User: The target is the UPF0339 protein ACIAD0721: MSGWYEISQAKDGQYRFVLKAGNGEIILTSELYKAKASAENGIASVQKNSSDDARYERLVAKNDKPYFNLKAANHQVIGTSQFYASEQSRDKGIESVKNNGTTATVKDLTG

The starting binder is a nanobody, numbered sequentially along its chain: EVQLVESGGGLVQAGGSLRLSCVASGIEVEDEILAWYRQPPGNERDWVATIWYDEITYADSVKGRFTVSRDNAKNTLYLQMNSLEPEDTATYYCWDDFNRIWGQGTLVTVSS

Computed backbone of the complex, before any changes:
Amino acid sequence: MSGWYEISQAKDGQYRFVLKAGNGEIILTSELYKAKASAENGIASVQKNSSDDARYERLVAKNDKPYFNLKAANHQVIGTSQFYASEQSRDKGIESVKNNGTTATVKDLTG
Amino acid sequence: EVQLVESGGGLVQAGGSLRLSCVASGIEVEDEILAWYRQPPGNERDWVATIWYDEITYADSVKGRFTVSRDNAKNTLYLQMNSLEPEDTATYYCWDDFNRIWGQGTLVTVSS
Repeated sequence: MSGWYEISQAKDGQYRFVLKAGNGEIILTSELYKAKASAENGIASVQKNSSDDARYERLVAKNDKPYFNLKAANHQVIGTSQFYASEQSRDKGIESVKNNGTTATVKDLTG
Repeated sequence: EVQLVESGGGLVQAGGSLRLSCVASGIEVEDEILAWYRQPPGNERDWVATIWYDEITYADSVKGRFTVSRDNAKNTLYLQMNSLEPEDTATYYCWDDFNRIWGQGTLVTVSS
């Protein structure tokens, strides 16, 4: 089953989106946006960039846990992963974003 | 500083129930994307459930048996686990997606 995006509004009025894999696990999380249209543009950017391995920045957090960013062509971070237990798990996460990120399905949870 | 502290783990017989707590500080649980994960002995961490505002989603393996809730006044996330099976044995972690913070975990052991 293909994944989907969800967009919602935080208590402070800002917007965020996530990408979920087909099983419902969040595999990519956006920054907060002040405008809904900006979050929607972020979704479009993930849809455009997620299949390109060159857009993935592989990183290690302070606690030595691997993670990744997905970047747009202009190098702006458009989404960030969880912290993984291993590089292998991180790389599986990247493959999951590649497999799910081109989905057109968006669930709007905003009020 | 953001912290998550899990508690409520222990030994329980198959078919039993257990409620885990994740007390948060430095964030508001009602504003955050929060999740439960578990790590079975010798295995990688597996996703269990996510709560985002009013939406809660569960892994297929726990649907109908596990329930997530939160108490905003206590700034606490809960995982109610019913009909426990030996396969549910794991260290359970809560996760704050925005801040990329794991708790230290609480061990659940389900005996047959």

Advisor: Every structure here is a computed model of target and binder, so the binding outcomes are predictions rather than measurements.

User: Does the binder still hold onto the target as well with Trp52 to Glu, in CDR2?

Advisor: Yes, it is predicted to hold far better, and this mutant becomes the baseline. The starting binder has no reliable placement on the target. Glu52 forms a salt bridge with target Lys20, which may help settle the binder despite the like charge of target Glu6 nearby.

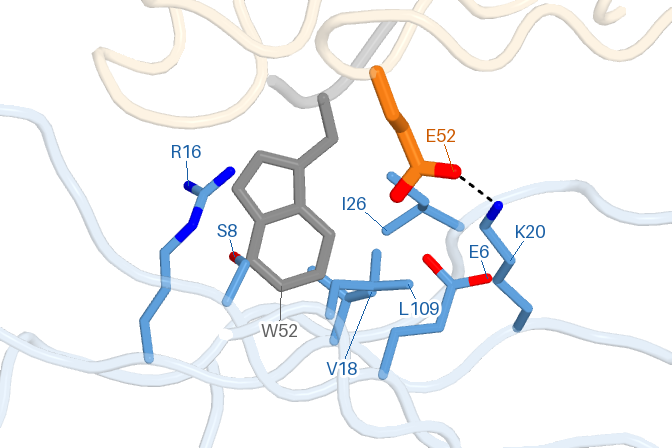
Trp52 to Glu, with the old side chain gray, the new one orange and target residues, including Glu6 and Lys20, blue. In every panel, a dashed line is a polar contact in that particular model; some don't hold up in repeat predictions, and the text doesn't count them.

User: What happens with Glu30 to Asp in CDR1 plus Phe98 to Leu in CDR3?

Advisor: Predicted binding improves, and both mutations are kept. Glu30 has no stable partner, whereas the shorter Asp30 pairs with target Lys11, as does binder Glu28 now. Binder Asp31 gains a hydrogen bond to that lysine's backbone. Leu98 keeps phenylalanine's contact with target Arg16 but loses target Leu32. The acidic cluster around the lysine is a plausible cause, though neither mutation is tested alone.

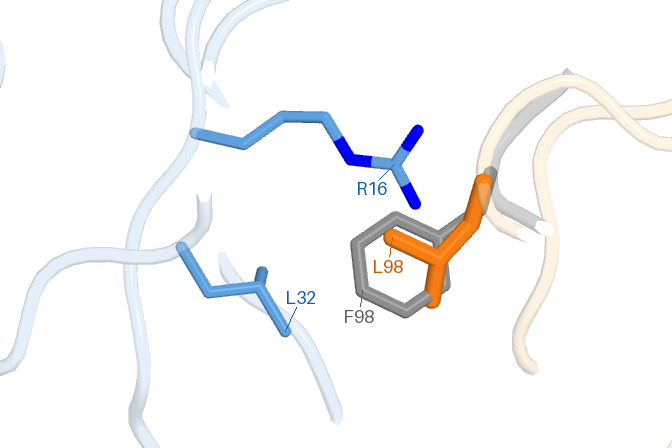
Phe98 to Leu, with target Arg16 and Leu32.

User: Is Asp97 to Met with Arg100 to Thr, both in CDR3, bad news for binding?

Advisor: Yes, the prediction is far worse. In the baseline, Asp97 touches target Ile26 and hydrogen-bonds to target Thr29, while Arg100 lies against target Thr80 and Phe83. The mutant cannot be placed with confidence, so its contacts cannot show which change matters.

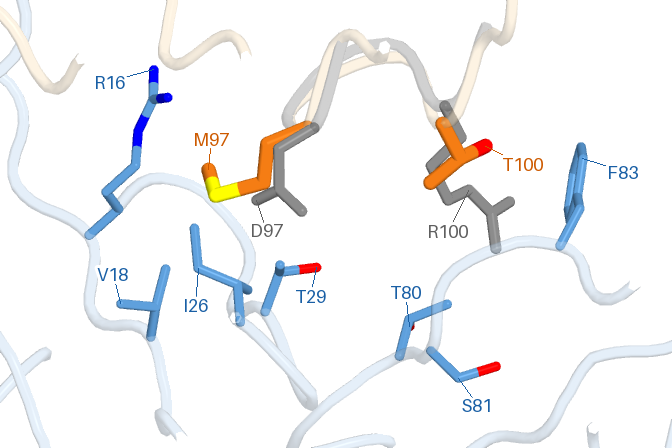
Asp97 to Met and Arg100 to Thr, with target Ile26, Thr29, Thr80 and Phe83.

User: Does the CDR1 mutant Asp31 to His hold on as well as the baseline?

Advisor: No, it is expected to hold less well. Histidine still touches target Lys11 but loses aspartate's hydrogen bond to its backbone, and binder Asp30 loses its salt bridge there too. A bulkier, mostly neutral ring seems to disturb the acidic cluster.

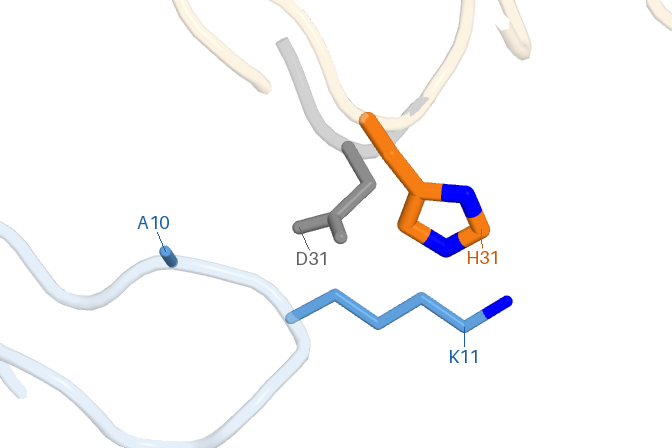
Asp31 to His, with target Ala10 and Lys11.

User: What happens if we go with Tyr53 to Val in CDR2?

Advisor: Modelled binding gets weaker. Tyrosine rests against target Ser8, whereas valine meets target Leu109. Binder Glu52 gains contacts with both, but these apparently do not make up for the shorter reach of valine.

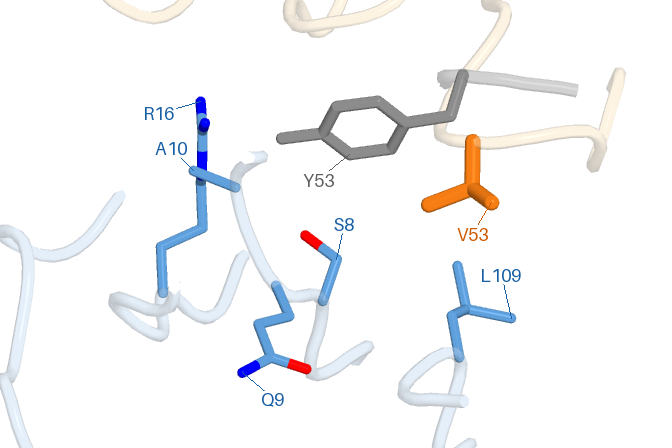
Tyr53 to Val, with target Ser8 and Leu109.

User: Is Arg100 to Val bad news?

Advisor: Yes, predicted binding is far weaker. Valine keeps the contact with target Phe83 but trades target Thr80 for Gln82, and binder Trp102 loses its hydrogen bond to the Phe83 backbone. A short, branched side chain may shift how this stretch of the binder sits.

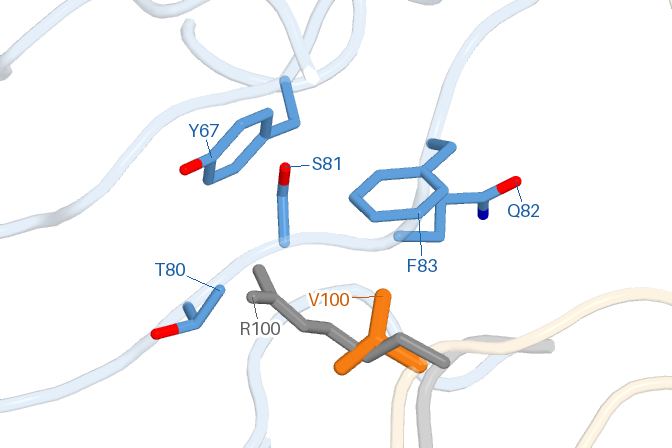
Arg100 to Val, with target Thr80, Gln82 and Phe83.

User: Does Arg100 to Ile preserve the baseline's grip?

Advisor: No, the computed grip is much poorer. Isoleucine touches target Thr80 and Phe83, as arginine does, and adds Gln82, so the contacts do not explain the drop. Taken with valine, it suggests that hydrophobic packing cannot replace arginine's length or charge.

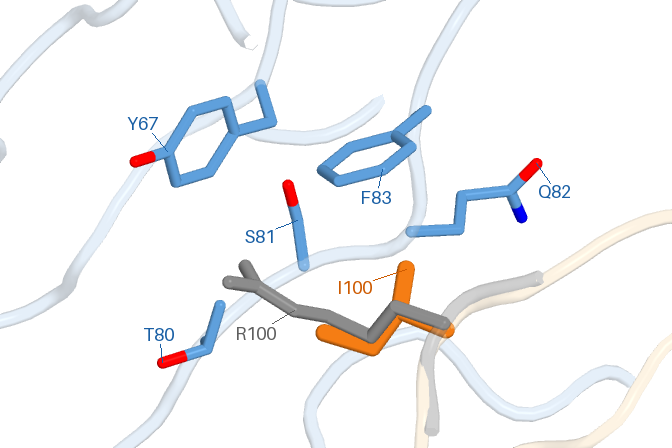
Arg100 to Ile, with target Thr80, Gln82 and Phe83.

User: What does Glu52 to Leu together with Asp97 to Tyr do to binding?

Advisor: It improves in the prediction, making this the new baseline. Leu52 only grazes the target, but it removes a negative charge beside target Glu6, and binder Glu55 takes over the salt bridge to target Lys20. Tyr97 stays against target Ile26 while giving up the hydrogen bond to Thr29. Binder Tyr37 also gains packing against target Gln82, and binder Arg100 against target Tyr67. The benefit could come from either mutation or both.

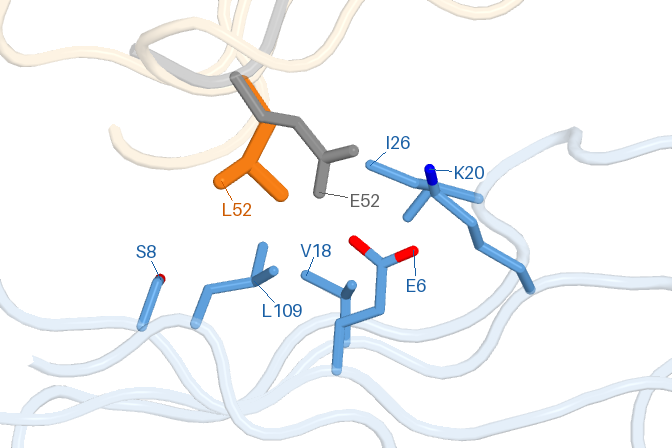
Glu52 to Leu, with target Glu6, Val18 and Lys20.

User: Does Glu55 to Ser, in CDR2, hurt binding?

Advisor: Yes, it is predicted to hurt a great deal. Glu55 forms salt bridges with target Lys20 and Lys107, while the short, neutral serine finds no lasting partner. Those bridges appear to be worth much more than relief from the repulsion of target Glu6.

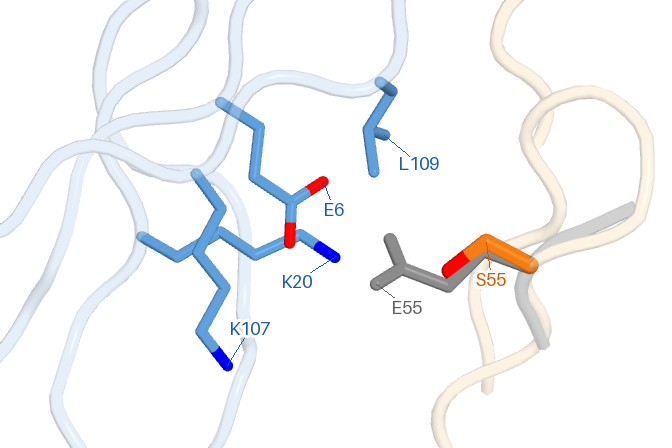
Glu55 to Ser, with target Glu6, Lys20 and Lys107.

User: Does the binder hold on as well with Ile33 to Leu in CDR1 plus Arg100 to Val?

Advisor: No, it is expected to hold far less well, and no dependable bound arrangement emerges. Ile33 only skims target Arg16, Val18 and Ile26, whereas Arg100 lies against target Tyr67, Thr80 and Phe83 and hydrogen-bonds to the threonine. The result fits valine's earlier showing, though Leu33 may contribute.

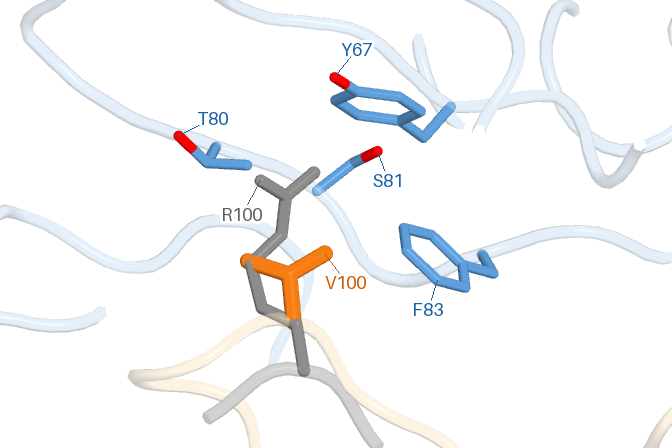
Arg100 to Val, with target Tyr67, Thr80 and Phe83.

User: What happens with Tyr97 to Lys and Arg100 to Glu?

Advisor: Predicted binding gets far weaker, and the binder's position again becomes uncertain. The mutant replaces the ring against target Ile26 with a charged chain and reverses the charge beside target Thr80 and Phe83. Either change could be costly next to hydrophobic side chains.

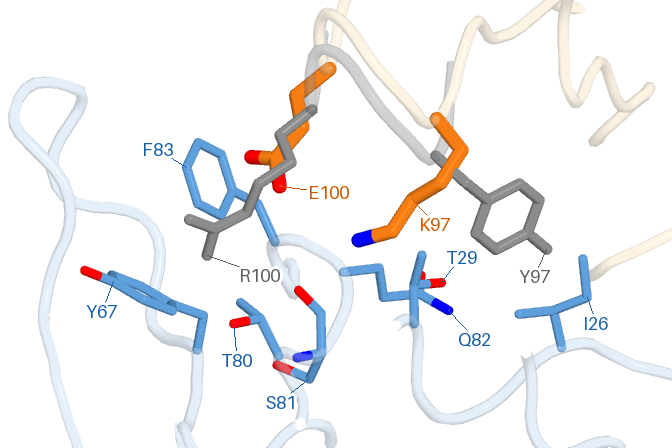
Tyr97 to Lys and Arg100 to Glu, with target Ile26, Thr80 and Phe83.

User: Is Glu55 to Gln with Arg100 to Trp bad news?

Advisor: Yes, very bad news in the model. Glutamine is about the size of glutamate but uncharged, and the bridges to target Lys20 and Lys107 disappear. Trp100 keeps target Thr80 and Phe83, loses Tyr67, and hydrogen-bonds to the backbone of target Ser81 instead of to Thr80. Both positions are sensitive when changed alone, so both may contribute.

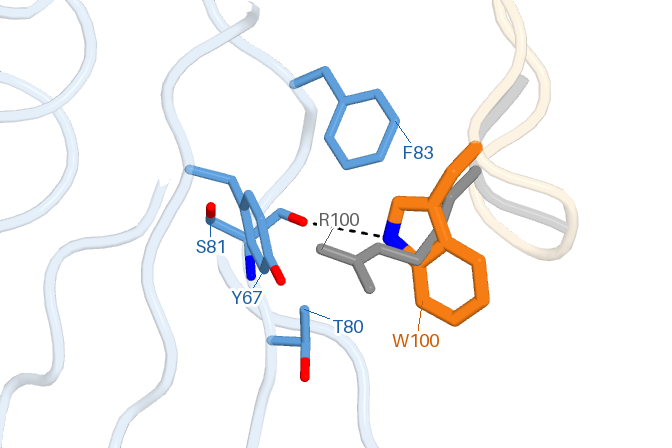
Arg100 to Trp, with target Tyr67, Thr80, Ser81 and Phe83.

User: Does the Tyr53 to Lys mutant still hold onto the target as well?

Advisor: Yes, and it is predicted to hold even better, so it becomes the baseline. Lysine keeps tyrosine's contact with target Ser8 and exchanges a hydrogen bond to target Arg16 for one to the backbone of target Gln9. Binder Asp31 settles against target Ala10, and binder Ile33 against target Arg16, although binder Arg100 leaves target Tyr67. Given the valine result, this position seems to favor a long side chain with a hydrogen-bonding tip.

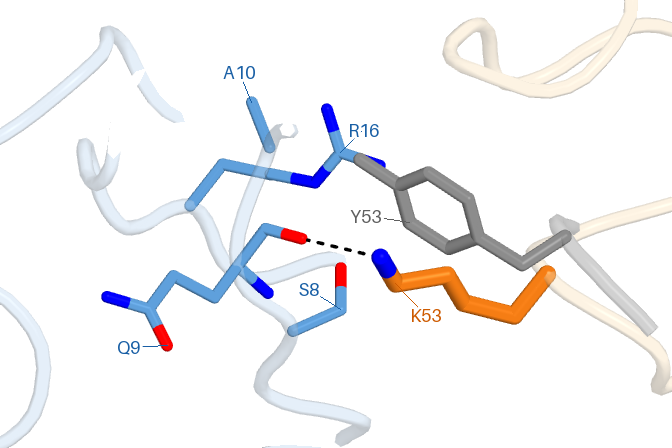
Tyr53 to Lys, with target Ser8, Gln9 and Arg16.

User: What happens if we combine Thr50 to Asn in CDR2 with Tyr97 to Leu?

Advisor: Computed binding gets weaker. Both positions keep touching target Ile26, Asn50 adds a hydrogen bond to the backbone of target Gly24, and Leu97 reaches target Thr29. However, binder Lys53 now sits near the like charge of target Arg16. That repulsion may offset the gains, but the contacts give no firm explanation.

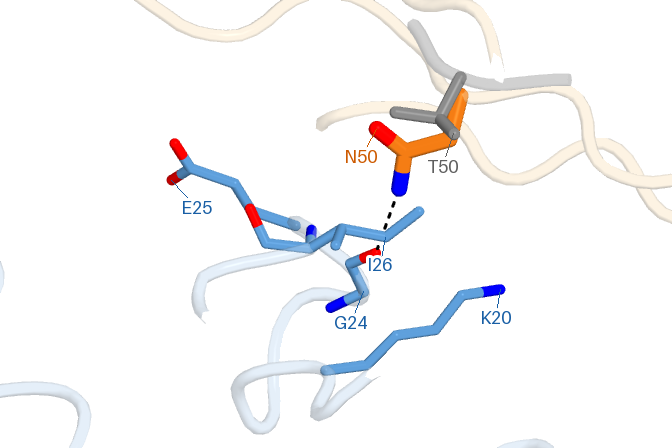
Thr50 to Asn, with target Gly24 and Ile26.

User: Is Leu52 to Lys, paired with Trp95 to His in CDR3, bad for binding?

Advisor: Yes, the predicted loss is large. Unlike leucine, Lys52 forms a salt bridge with target Glu6. But His95 only brushes target Gln82, where tryptophan covers both Gln82 and Phe83. Binder Glu28 and Asp31 also lose their salt bridge and hydrogen bond to target Lys11. The new charge pair apparently cannot repay losses across the interface.

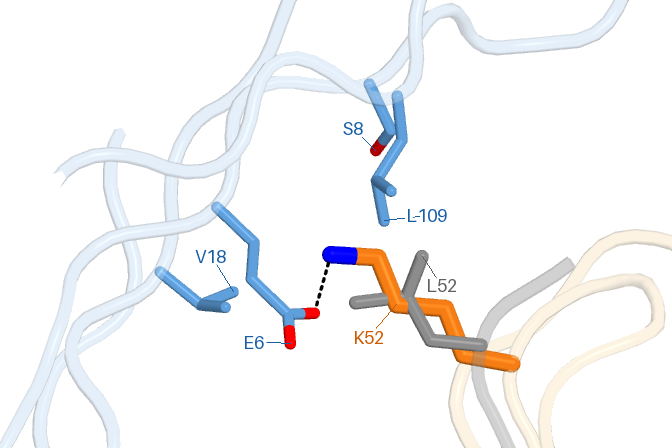
Leu52 to Lys, with target Glu6, Ser8, Val18 and Leu109.

User: Does the binder hold on as well with Trp95 to Ala?

Advisor: No, its modelled hold is weaker. Alanine loses the packing against target Gln82 and Phe83, and binder Tyr37 stops packing against that glutamine too. New contacts appear, including a salt bridge from binder Glu44 to target Lys92, but they seem unable to replace the broad aromatic ring.

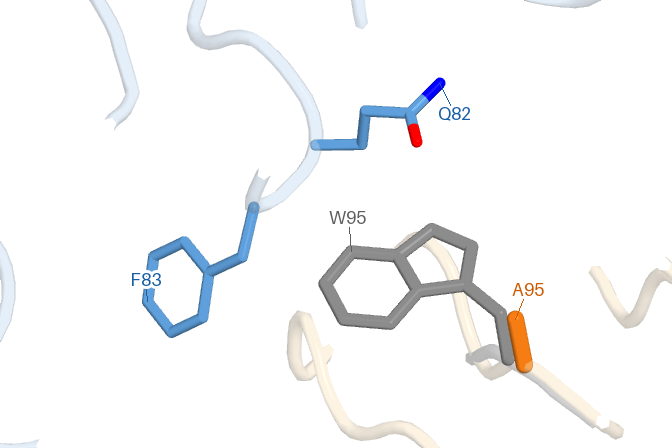
Trp95 to Ala, with target Gln82 and Phe83.

User: What happens to binding with Glu55 to Tyr and Arg100 to Tyr?

Advisor: It is predicted to fall sharply. Tyr55 leans on target Leu109 instead of bridging target Lys20 and Lys107, and binder Lys53 loses its hydrogen bond to target Gln9. Tyr100 retains target Thr80 and Phe83, though the isoleucine mutant suggests that those contacts are not sufficient.

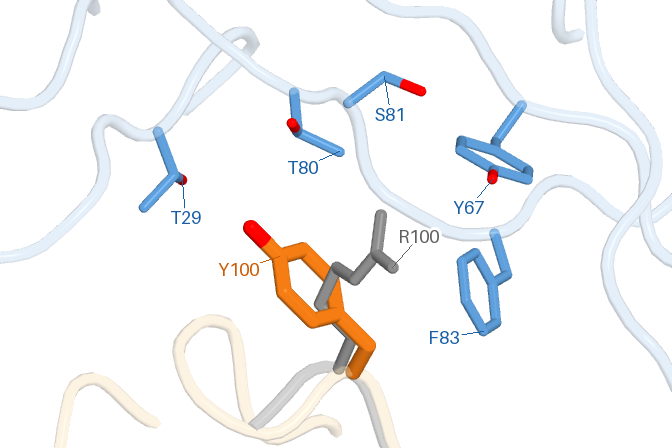
Arg100 to Tyr, with target Thr80 and Phe83.

User: Is Leu52 to Glu with Glu55 to Ser bad news?

Advisor: Yes, binding is expected to weaken. Where leucine makes only glancing contact, Glu52 hydrogen-bonds to target Ser8 and pairs with target Arg16, but it also sits near the negative target Glu6. Ser55 loses the bridges to target Lys20 and Lys107. An acid at binder position 52 seems an incomplete substitute for one at 55.

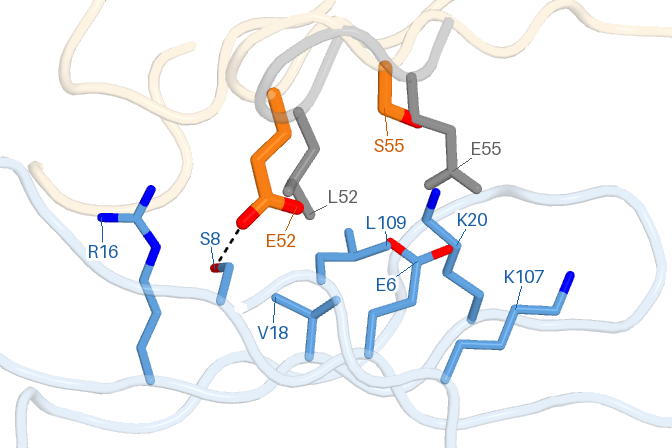
Leu52 to Glu and Glu55 to Ser, with target Glu6, Arg16, Lys20 and Lys107.

User: Which design is best overall?

Advisor: It is the baseline carrying Glu30 to Asp, Trp52 to Leu, Tyr53 to Lys, Asp97 to Tyr and Phe98 to Leu. It is predicted to bind far better than the start, with a confidently modelled interface.

Its sequence is: EVQLVESGGGLVQAGGSLRLSCVASGIEVDDEILAWYRQPPGNERDWVATILKDEITYADSVKGRFTVSRDNAKNTLYLQMNSLEPEDTATYYCWDYLNRIWGQGTLVTVSS

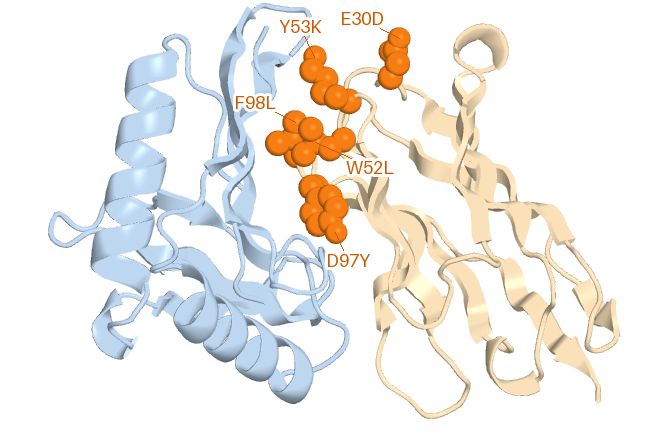
The whole final complex, with the target pale blue, the binder pale orange and side chains that differ from the start as orange spheres.

User: What does this target want from a binder?

Advisor: The predictions favor acidic side chains facing its lysines: binder Glu28, Asp30 and Asp31 around target Lys11, and especially binder Glu55 reaching target Lys20 and Lys107. At binder position 53 they favor a long hydrogen-bond donor, with lysine ahead of tyrosine.

Around target Thr80, Gln82 and Phe83, they favor a large aromatic ring at binder position 95 and arginine at 100. Binder Leu52, Tyr97 and Leu98 are accommodated, though each arrives in a paired change. The framework contributes untested contacts too, including binder Tyr37 and Trp47 against target Glu25, and binder Trp102 bonded to the backbone of target Phe83.

The predictions argue against removing the acid at binder position 31 or 55, putting a small side chain at 53 or 95, and replacing Arg100, even with a residue that preserves its packing.